A tryptophan set in a helix was the most distinctive residue of this site on the Coenzyme Q-binding protein COQ10 START domain-containing protein from Lasiosphaeriaceae. Near it lay another helix, rich in leucine and valine and carrying two lysines.

Target sequence: MGPPPIPHNTAAILSLLPIPTPSYGSGGIFTAACSTRIAASPRQVLDIIRDVADYPAWNSFVRSVTIDAQAPCTPEADLPRLNLGTLFTLHVFMNASAPPTAAGRPTPEELSVLEPINEPADAGGAYPARKGWRIAWRARPTLLTPEWALRCERVAELIEIVGADGADGAVETEYFNWETFYGVLPPVVKLAVGGKVADGLGRSMRELKRRTEGLATGRGEWIGML

Starting minibinder, 82 residues: MDLLKLGLTKKEFEIIISGGFELFWESRDDDDDDDDVIDEFVEAMVEAVEEYNGPNGDLSEETKEELRELFRDRAKEFLAAR

Predicted complex (target, then binder):
């Protein structure tokens, strides 16, 4: 399968060479993408992404999440978290400076992918073996955005890095995040909010990195707050 | 303008116009007035039609003006209905 064609350490990019998503494949109109290295394991990053109750503490792009429904037979420990098939609503803030009292744009979603990545190295040597996690969510249709007019899916890949010169045995994450837009509305979406979407993904990525790294080293920070 | 050559029914095109305007309205800057939002919407919709038209090339200026008038009238209708 191989890594997405997102350069390392990409703060925010809007691309007309769309990256396929798990649910919709090729044929997108545009992609917003970002990437960074996070000094925490893929599992640690994944746990922060899934813990939507904590988003108000760190995520300025998606400042809260409402879980609308969980899939049947969801374990009790997972009920407050994102799981495969969770129906949820993001409260999205395109402007970073929006006041705390502002209502976000409600964006109904379904968590479409939650799976391990375990891919062998490319036989031709283009990329090493990939181990980690994939998590994705896709927009649910609304009256004004039926599925034929607009489909989009946001994907994160959390790839394990085991550095030769890293701190003794530390596992880090190469974080790739992209959202691809399909249908007839995306040219309008791109022109109206494309830059704001890319900036929002980049902003939430930097905040995710900060939060995760703080918690990975930050037992002392919590203890220090006491 | 013959909307059927875009491969959309009239009802489908109305959904696209409504959805497009709503997106600009909801994403407007704090200091935008109604005319600012309408102008941005109109230009974005003309560009979207050009992209959708694809390999047929750029639209003539006459066609673009017809589309601008259409989209502007529809934006004003949406605002009046609010």
């Amino acid at each position: 399968m191989g890594p997405p064609p997102i350069p390392h350490n990409t703060a925010a990019i809007l691309s007309l060479l769309p990256i396929p998503t798990p649910s919709y494949g090729s044929g997108g109109i545009f992609t917003a993408a970002c990437s960074t290295r996070i000094a925490a394991s893929p599992r640690q990053v994944l746990d922060i992404i899934r813990d939507v109750a904590d988003y108000p503490a760190w995520n300025s792009f998606v400042r809260s999440v409402t879980i609308d429904a969980q899939a049947p037979c969801t374990p009790e420990a997972d009920l407050p978290r994102l799981n495969l098939g969770t129906l949820f609503t993001l409260h999205v803030f395109m402007n970073a400076s929006a006041p705390p009292t502002a209502a976000g744009r409600p964006t109904p979603e379904e968590l479409s992918v939650l799976e391990p990545i375990n891919e062998p190295a490319d036989a031709g040597g283009a990329y090493p073996a990939r181990k980690g996690w994939r998590i994705a969510w896709r927009a649910r249709p609304t009256l004004l955005t039926p599925e034929w007019a607009l489909r989009c899916e946001r994907v994160a890949e959390l790839i394990e890095i085991v550095g030769a010169d890293g701190a003794d045995g530390a596992v880090e994450t190469e974080y790739f995040n992209w959202e691809t837009f399909y249908g007839v509305l995306p040219p309008v979406v791109k022109l109206a909010v494309g830059g704001k979407v890319a900036d929002g993904l980049g902003r939430s990525m930097r905040e995710l990195k900060r939060r995760t790294e703080g918690l990975a080293t930050g037992r002392g920070e919590w203890i220090g707050m006491l | 303008m013959d909307l059927l050559k875009l491969g959309l029914t009239k009802k489908e095109f109305e959904i696209i116009i409504s959805g497009g305007f709503e997106l600009f309205w909801e994403s407007r800057d704090d200091d935008d007035d109604d005319d600012d939002v309408i102008d941005e919407f109109v230009e974005a919709m003309v560009e979207a039609v050009e992209e959708y038209n694809g390999p047929n090339g750029d639209l003539s200026e006459e066609t673009k003006e017809e589309l601008r008038e259409l989209f502007r009238d529809r934006a004003k209708e949406f605002l009046a209905a609010r």

Every verdict on binding here came from computed assessments of predicted structures, with nothing measured. Each step edited the parent, meaning the best design so far. Edited positions always belong to the binder, and the residues they touch to the target.

The first step was A48G/E51P, both in binder helix 2. The starting design could not be placed reliably on the target, so neither old residue had assignable contacts. The pair was predicted to be neutral and was dropped. Placement remained uncertain, and although glycine and proline both tend to destabilize helices, there was probably little interface to lose.

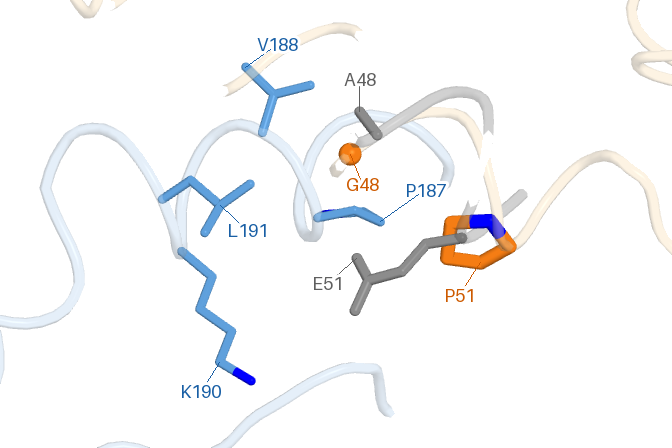
A48G/E51P with target P187, V188, K190 and L191; in close-ups, old side chains are gray, new ones orange and target residues blue. Only one of the repeated predictions is pictured each time, with dashes for its possible hydrogen bonds; some don't hold up in repeat predictions, and the text doesn't count them.

F24M/E51S changed helices 1 and 2 of the same unplaced parent. The modelled interaction got far stronger, and this became the parent. M24 now rested against target A192, while S51 grazed target I29 and P187. Flexible methionine may have fitted where a rigid ring could not, though removing the glutamate could also have mattered.

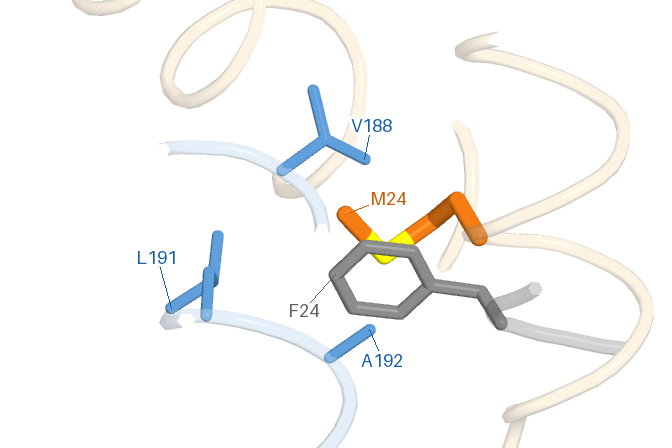
F24M with target V188, L191 and A192.

G54A replaced a helix 2 glycine that had no consistent target contact. Computed binding went up, and the edit was kept. The alanine found no partner either, so contacts did not explain the gain; it may have steadied the helix.

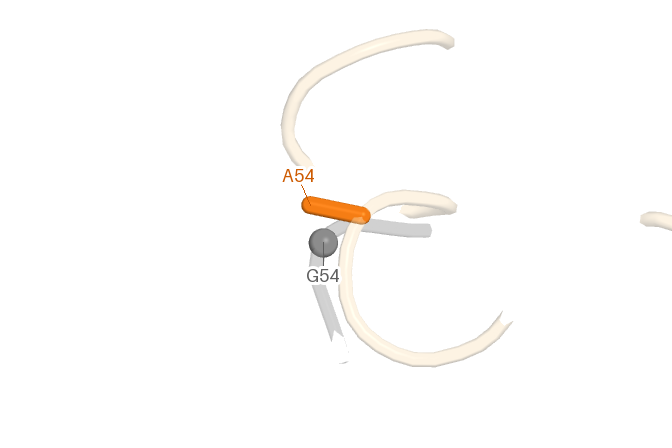
G54A, with no target residue near enough to draw.

Next came L23V/E40L/E47Y. L23 had lain against target L185 and V188, E40 had brushed L191, and E47 had met P187 while forming a salt bridge with K190. The set was predicted to impair binding severely and was discarded. V23 touched V188 and V189, L40 had no lasting contact, and Y47 lay on P187 and L191 without the salt bridge. Binder M24, S27 and M45 also lost contacts. The missing charge pair and the shorter side chain at 23 were both plausible causes.

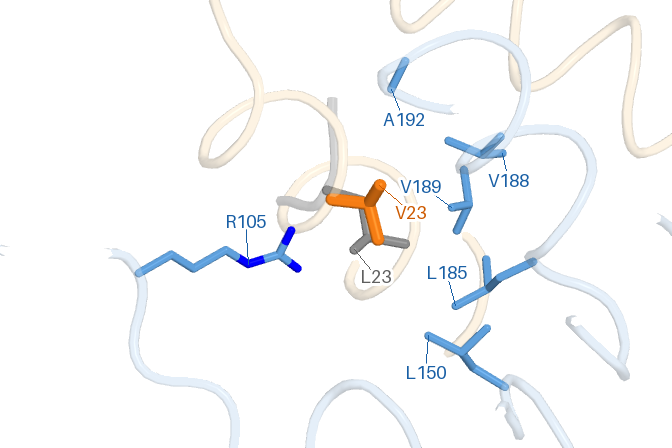
L23V with target L185, V188, V189 and A192.

In E12Q/L23I/S27A, all on helix 1, the old residues had touched target W148, L185 and V188, and A192, respectively, with S27 also hydrogen-bonding to R105. Computed binding went up sharply, and all three edits were carried forward. Q12 stayed on W148, I23 added V189 to the leucine's contacts, and A27 kept A192 but gave up the hydrogen bond. Fuller coverage of the hydrophobic patch and a helix-favoring alanine probably helped, but no edit was tested alone.

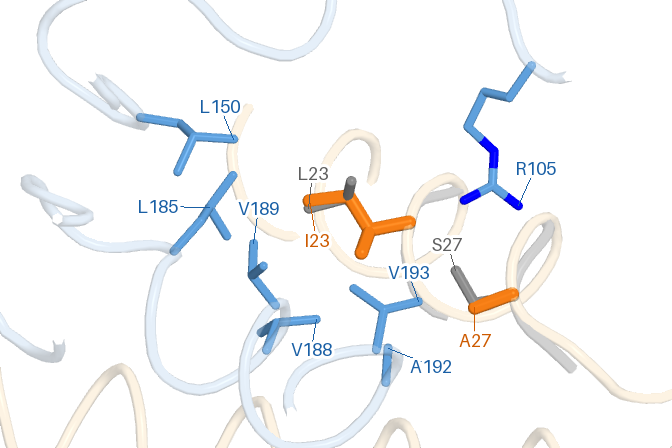
L23I/S27A with target R105, L185, V188, V189 and A192.

M1L/E26D/K76R involved two residues without regular target contacts, plus E26, which had leaned on target R105 and made a salt bridge and a backbone hydrogen bond to it. The modelled interaction was essentially unchanged, so the parent stayed. D26 no longer held R105, and binder I23 lost L185, suggesting that neither contact was indispensable.

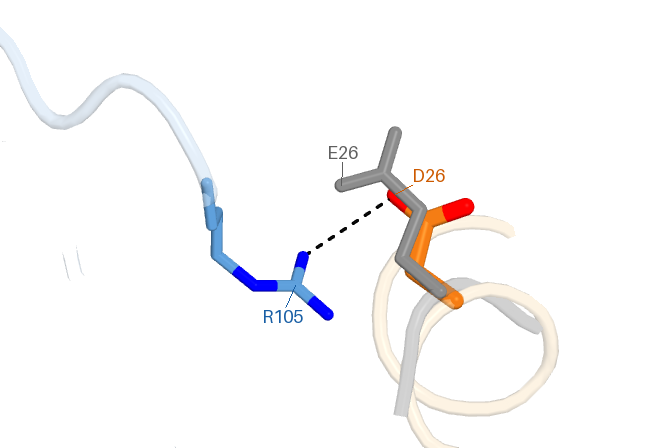
E26D with target R105.

I16M/A44L altered both contacting helices. I16 had sat among target W148, V184 and L185, and A44 against V188 and L191. The pair was predicted to be strongly deleterious and was set aside. M16 only skimmed V184 and L185, while L44 added A192, and binder I23, M24 and E47 each lost a contact. The larger leucine may have propped the surfaces apart, or methionine may have filled the space beside W148 poorly.

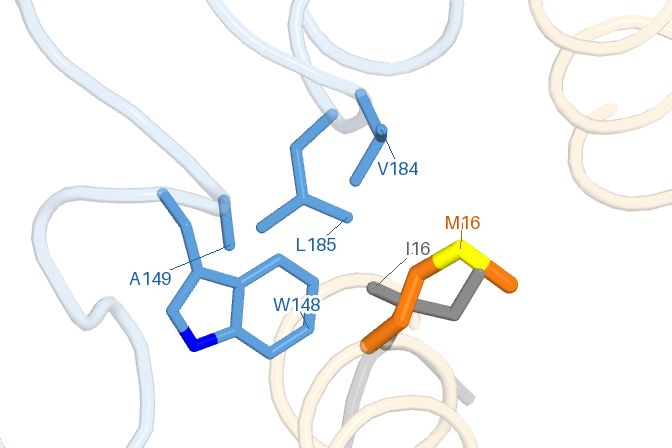
I16M with target W148, A149, V184 and L185.

I16L changed that same isoleucine by itself. Computed binding held level, and I16 was retained. Leucine preserved the contacts with target W148, V184 and L185 and added A149, so either branched side chain of this size seemed to suit the spot.

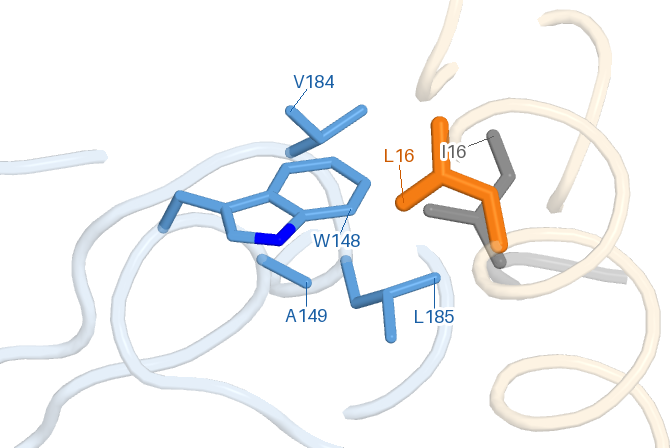
I16L with target W148, A149, V184 and L185.

E22Q removed the charge from a helix 1 residue lying against target L144. The modelled interaction got much weaker, and the edit was rejected. Q22 still touched L144, and binder A48 even gained a contact with V184, so the contacts offered no explanation. A longer-range electrostatic role for the glutamate was one possibility.

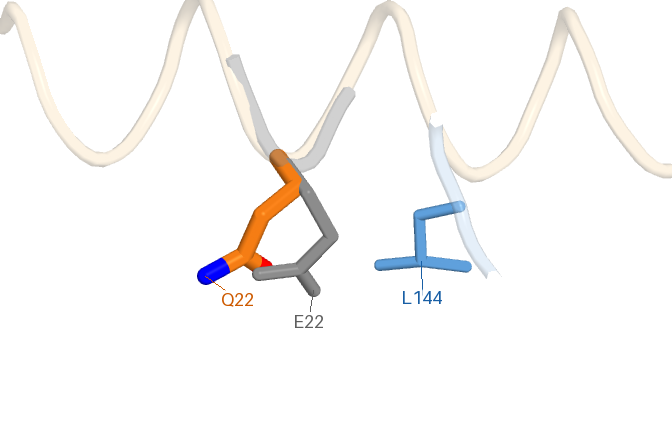
E22Q with target L144.

Before I15V/E26S/M45I, I15 had nestled against target P146 and W148, E26 had paired with R105, and M45 had lightly touched L185 and V188. Computed binding went down steeply, leaving the parent in place. V15 kept both partners, S26 made only a hydrogen bond to R105, and I45 pressed on V188. Since losing that salt bridge had been tolerated earlier, suspicion fell more on the smaller valine or on β-branching at 45.

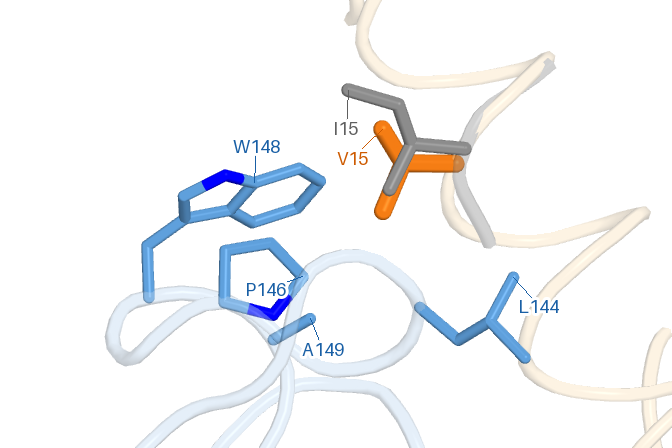
I15V with target L144, P146, W148 and A149.

G20I put a side chain on a helix 1 glycine that had just reached target L185 and V188. This was predicted to impair binding greatly and was not kept. The binder could no longer be placed with confidence. Glycine probably let the helix approach the target too closely to leave room for isoleucine.

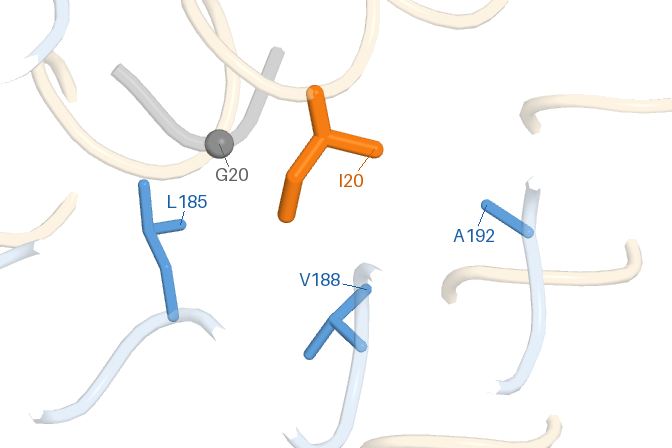
G20I with target L185, V188 and A192.

E65D shortened a helix 3 residue with no persistent target contact. The edit was predicted to be neutral, and the parent stood. D65 likewise had no partner, as might be expected of a conservative change outside the interface.

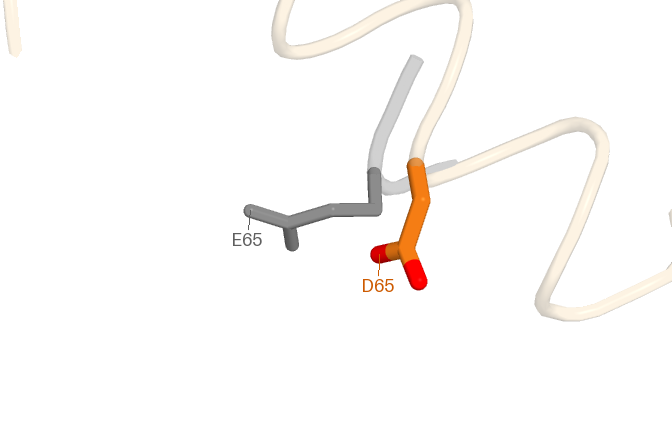
E65D, with no target residue within drawing range.

E40R/Y52H/N53A lay along helix 2, where E40 had grazed target L191, Y52 had rested on V184 and N53 had made no regular contact. The modelled interaction got stronger, giving a new parent. R40 and H52 kept the same partners and A53 had none, so the contacts left the gain unexplained. Altered charge or alanine's greater helix propensity might have contributed.

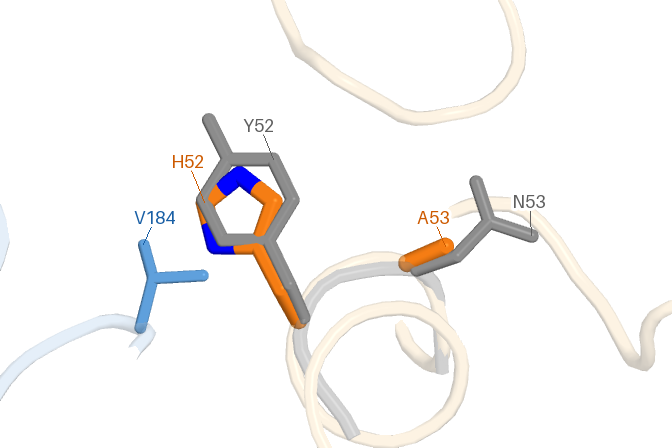
Y52H/N53A with target V184.

G20I/A27M enlarged both the glycine beside target L185 and V188 and the alanine on A192. Computed binding went far down, and neither edit was adopted. Once again the binder had no reliable placement. G20I had done as much alone in the previous parent, so this step said little about methionine at 27.

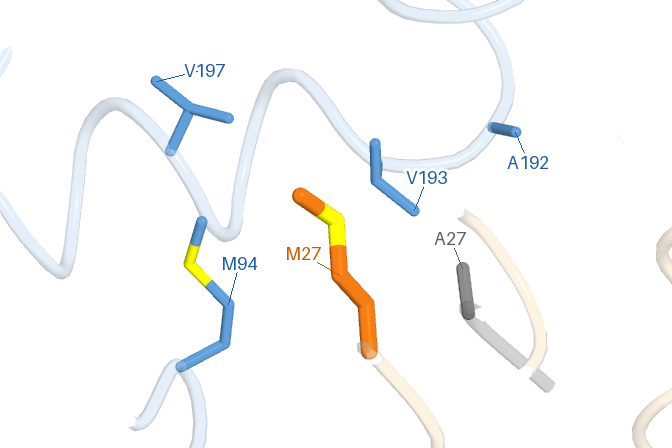
A27M with target M94, A192, V193 and V197.

In I23M/E47R/H52Q, the outgoing I23 had covered target L185, V188 and V189, E47 had engaged P187 and K190, and H52 had sat on V184. The combination was predicted to be highly deleterious and was dropped. M23 kept the isoleucine's partners, but R47 merely brushed P187 and L191, and Q52 scarcely reached V184; binder L8 gained a contact with W148. Replacing the salt bridge with a like charge near K190 was a likely cost, though it was not isolated.

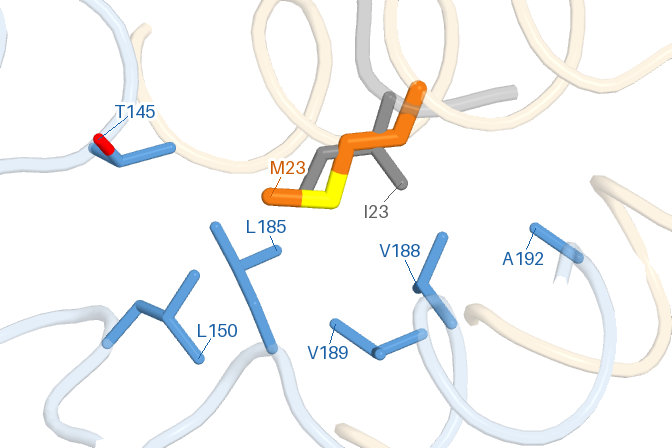
I23M with target L150, L185, V188 and V189.

I23W placed an indole where isoleucine had met target L185, V188 and V189. The modelled interaction got weaker, and I23 stayed. The tryptophan kept V189 but traded L185 and V188 for R105, L150 and V193, apparently too large to occupy the same seat.

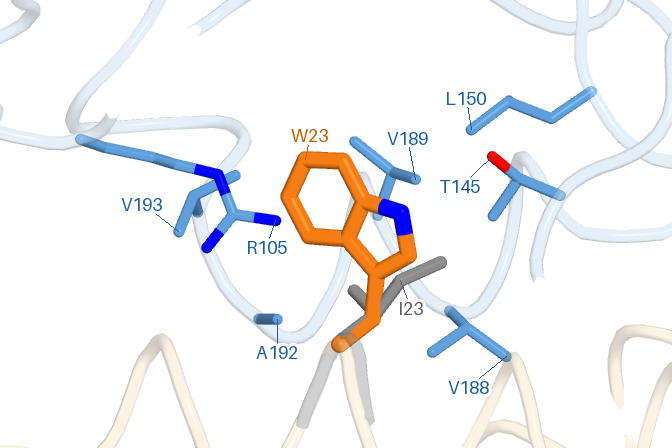
I23W with target R105, L150, V188, V189 and V193.

The best design overall therefore carried E12Q/L23I/F24M/S27A/E40R/E51S/Y52H/N53A/G54A. Its computed binding was far above that of the start, and its interface was predicted with confidence.

Final sequence: MDLLKLGLTKKQFEIIISGGFEIMWEARDDDDDDDDVIDRFVEAMVEAVESHAAPNGDLSEETKEELRELFRDRAKEFLAAR

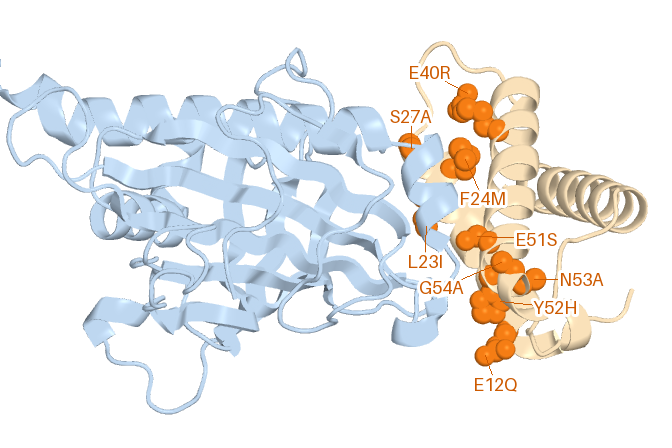
The whole final complex, with the target pale blue, the binder pale orange and side chains that differ from the start as orange spheres.

The predictions favored two binder helices laid closely over the target's hydrophobic surface, from W148 across V184 to A192. On helix 1, Q12, I15 and I16 gathered around W148, with leucine equally acceptable at 16. Isoleucine at 23 covered L185, V188 and V189, and M24 and A27 met A192. On helix 2, the small A44 and A48 lay against V188, L191 and P187, flanked by E43 on L191 and H52 on V184. Acidic residues bordered this core: E47 paired with K190, D29 paired with K196, and glutamate was much preferred to glutamine at 22. Alanine was also preferred to glycine at 54, outside the interface.

The clearest things to avoid, by prediction, were bulk at G20, tryptophan at 23 and neutralizing E22. Shrinking 15 or 23, putting methionine at 16, enlarging A44 and replacing E47 also looked unfavorable, although each was seen only alongside other edits.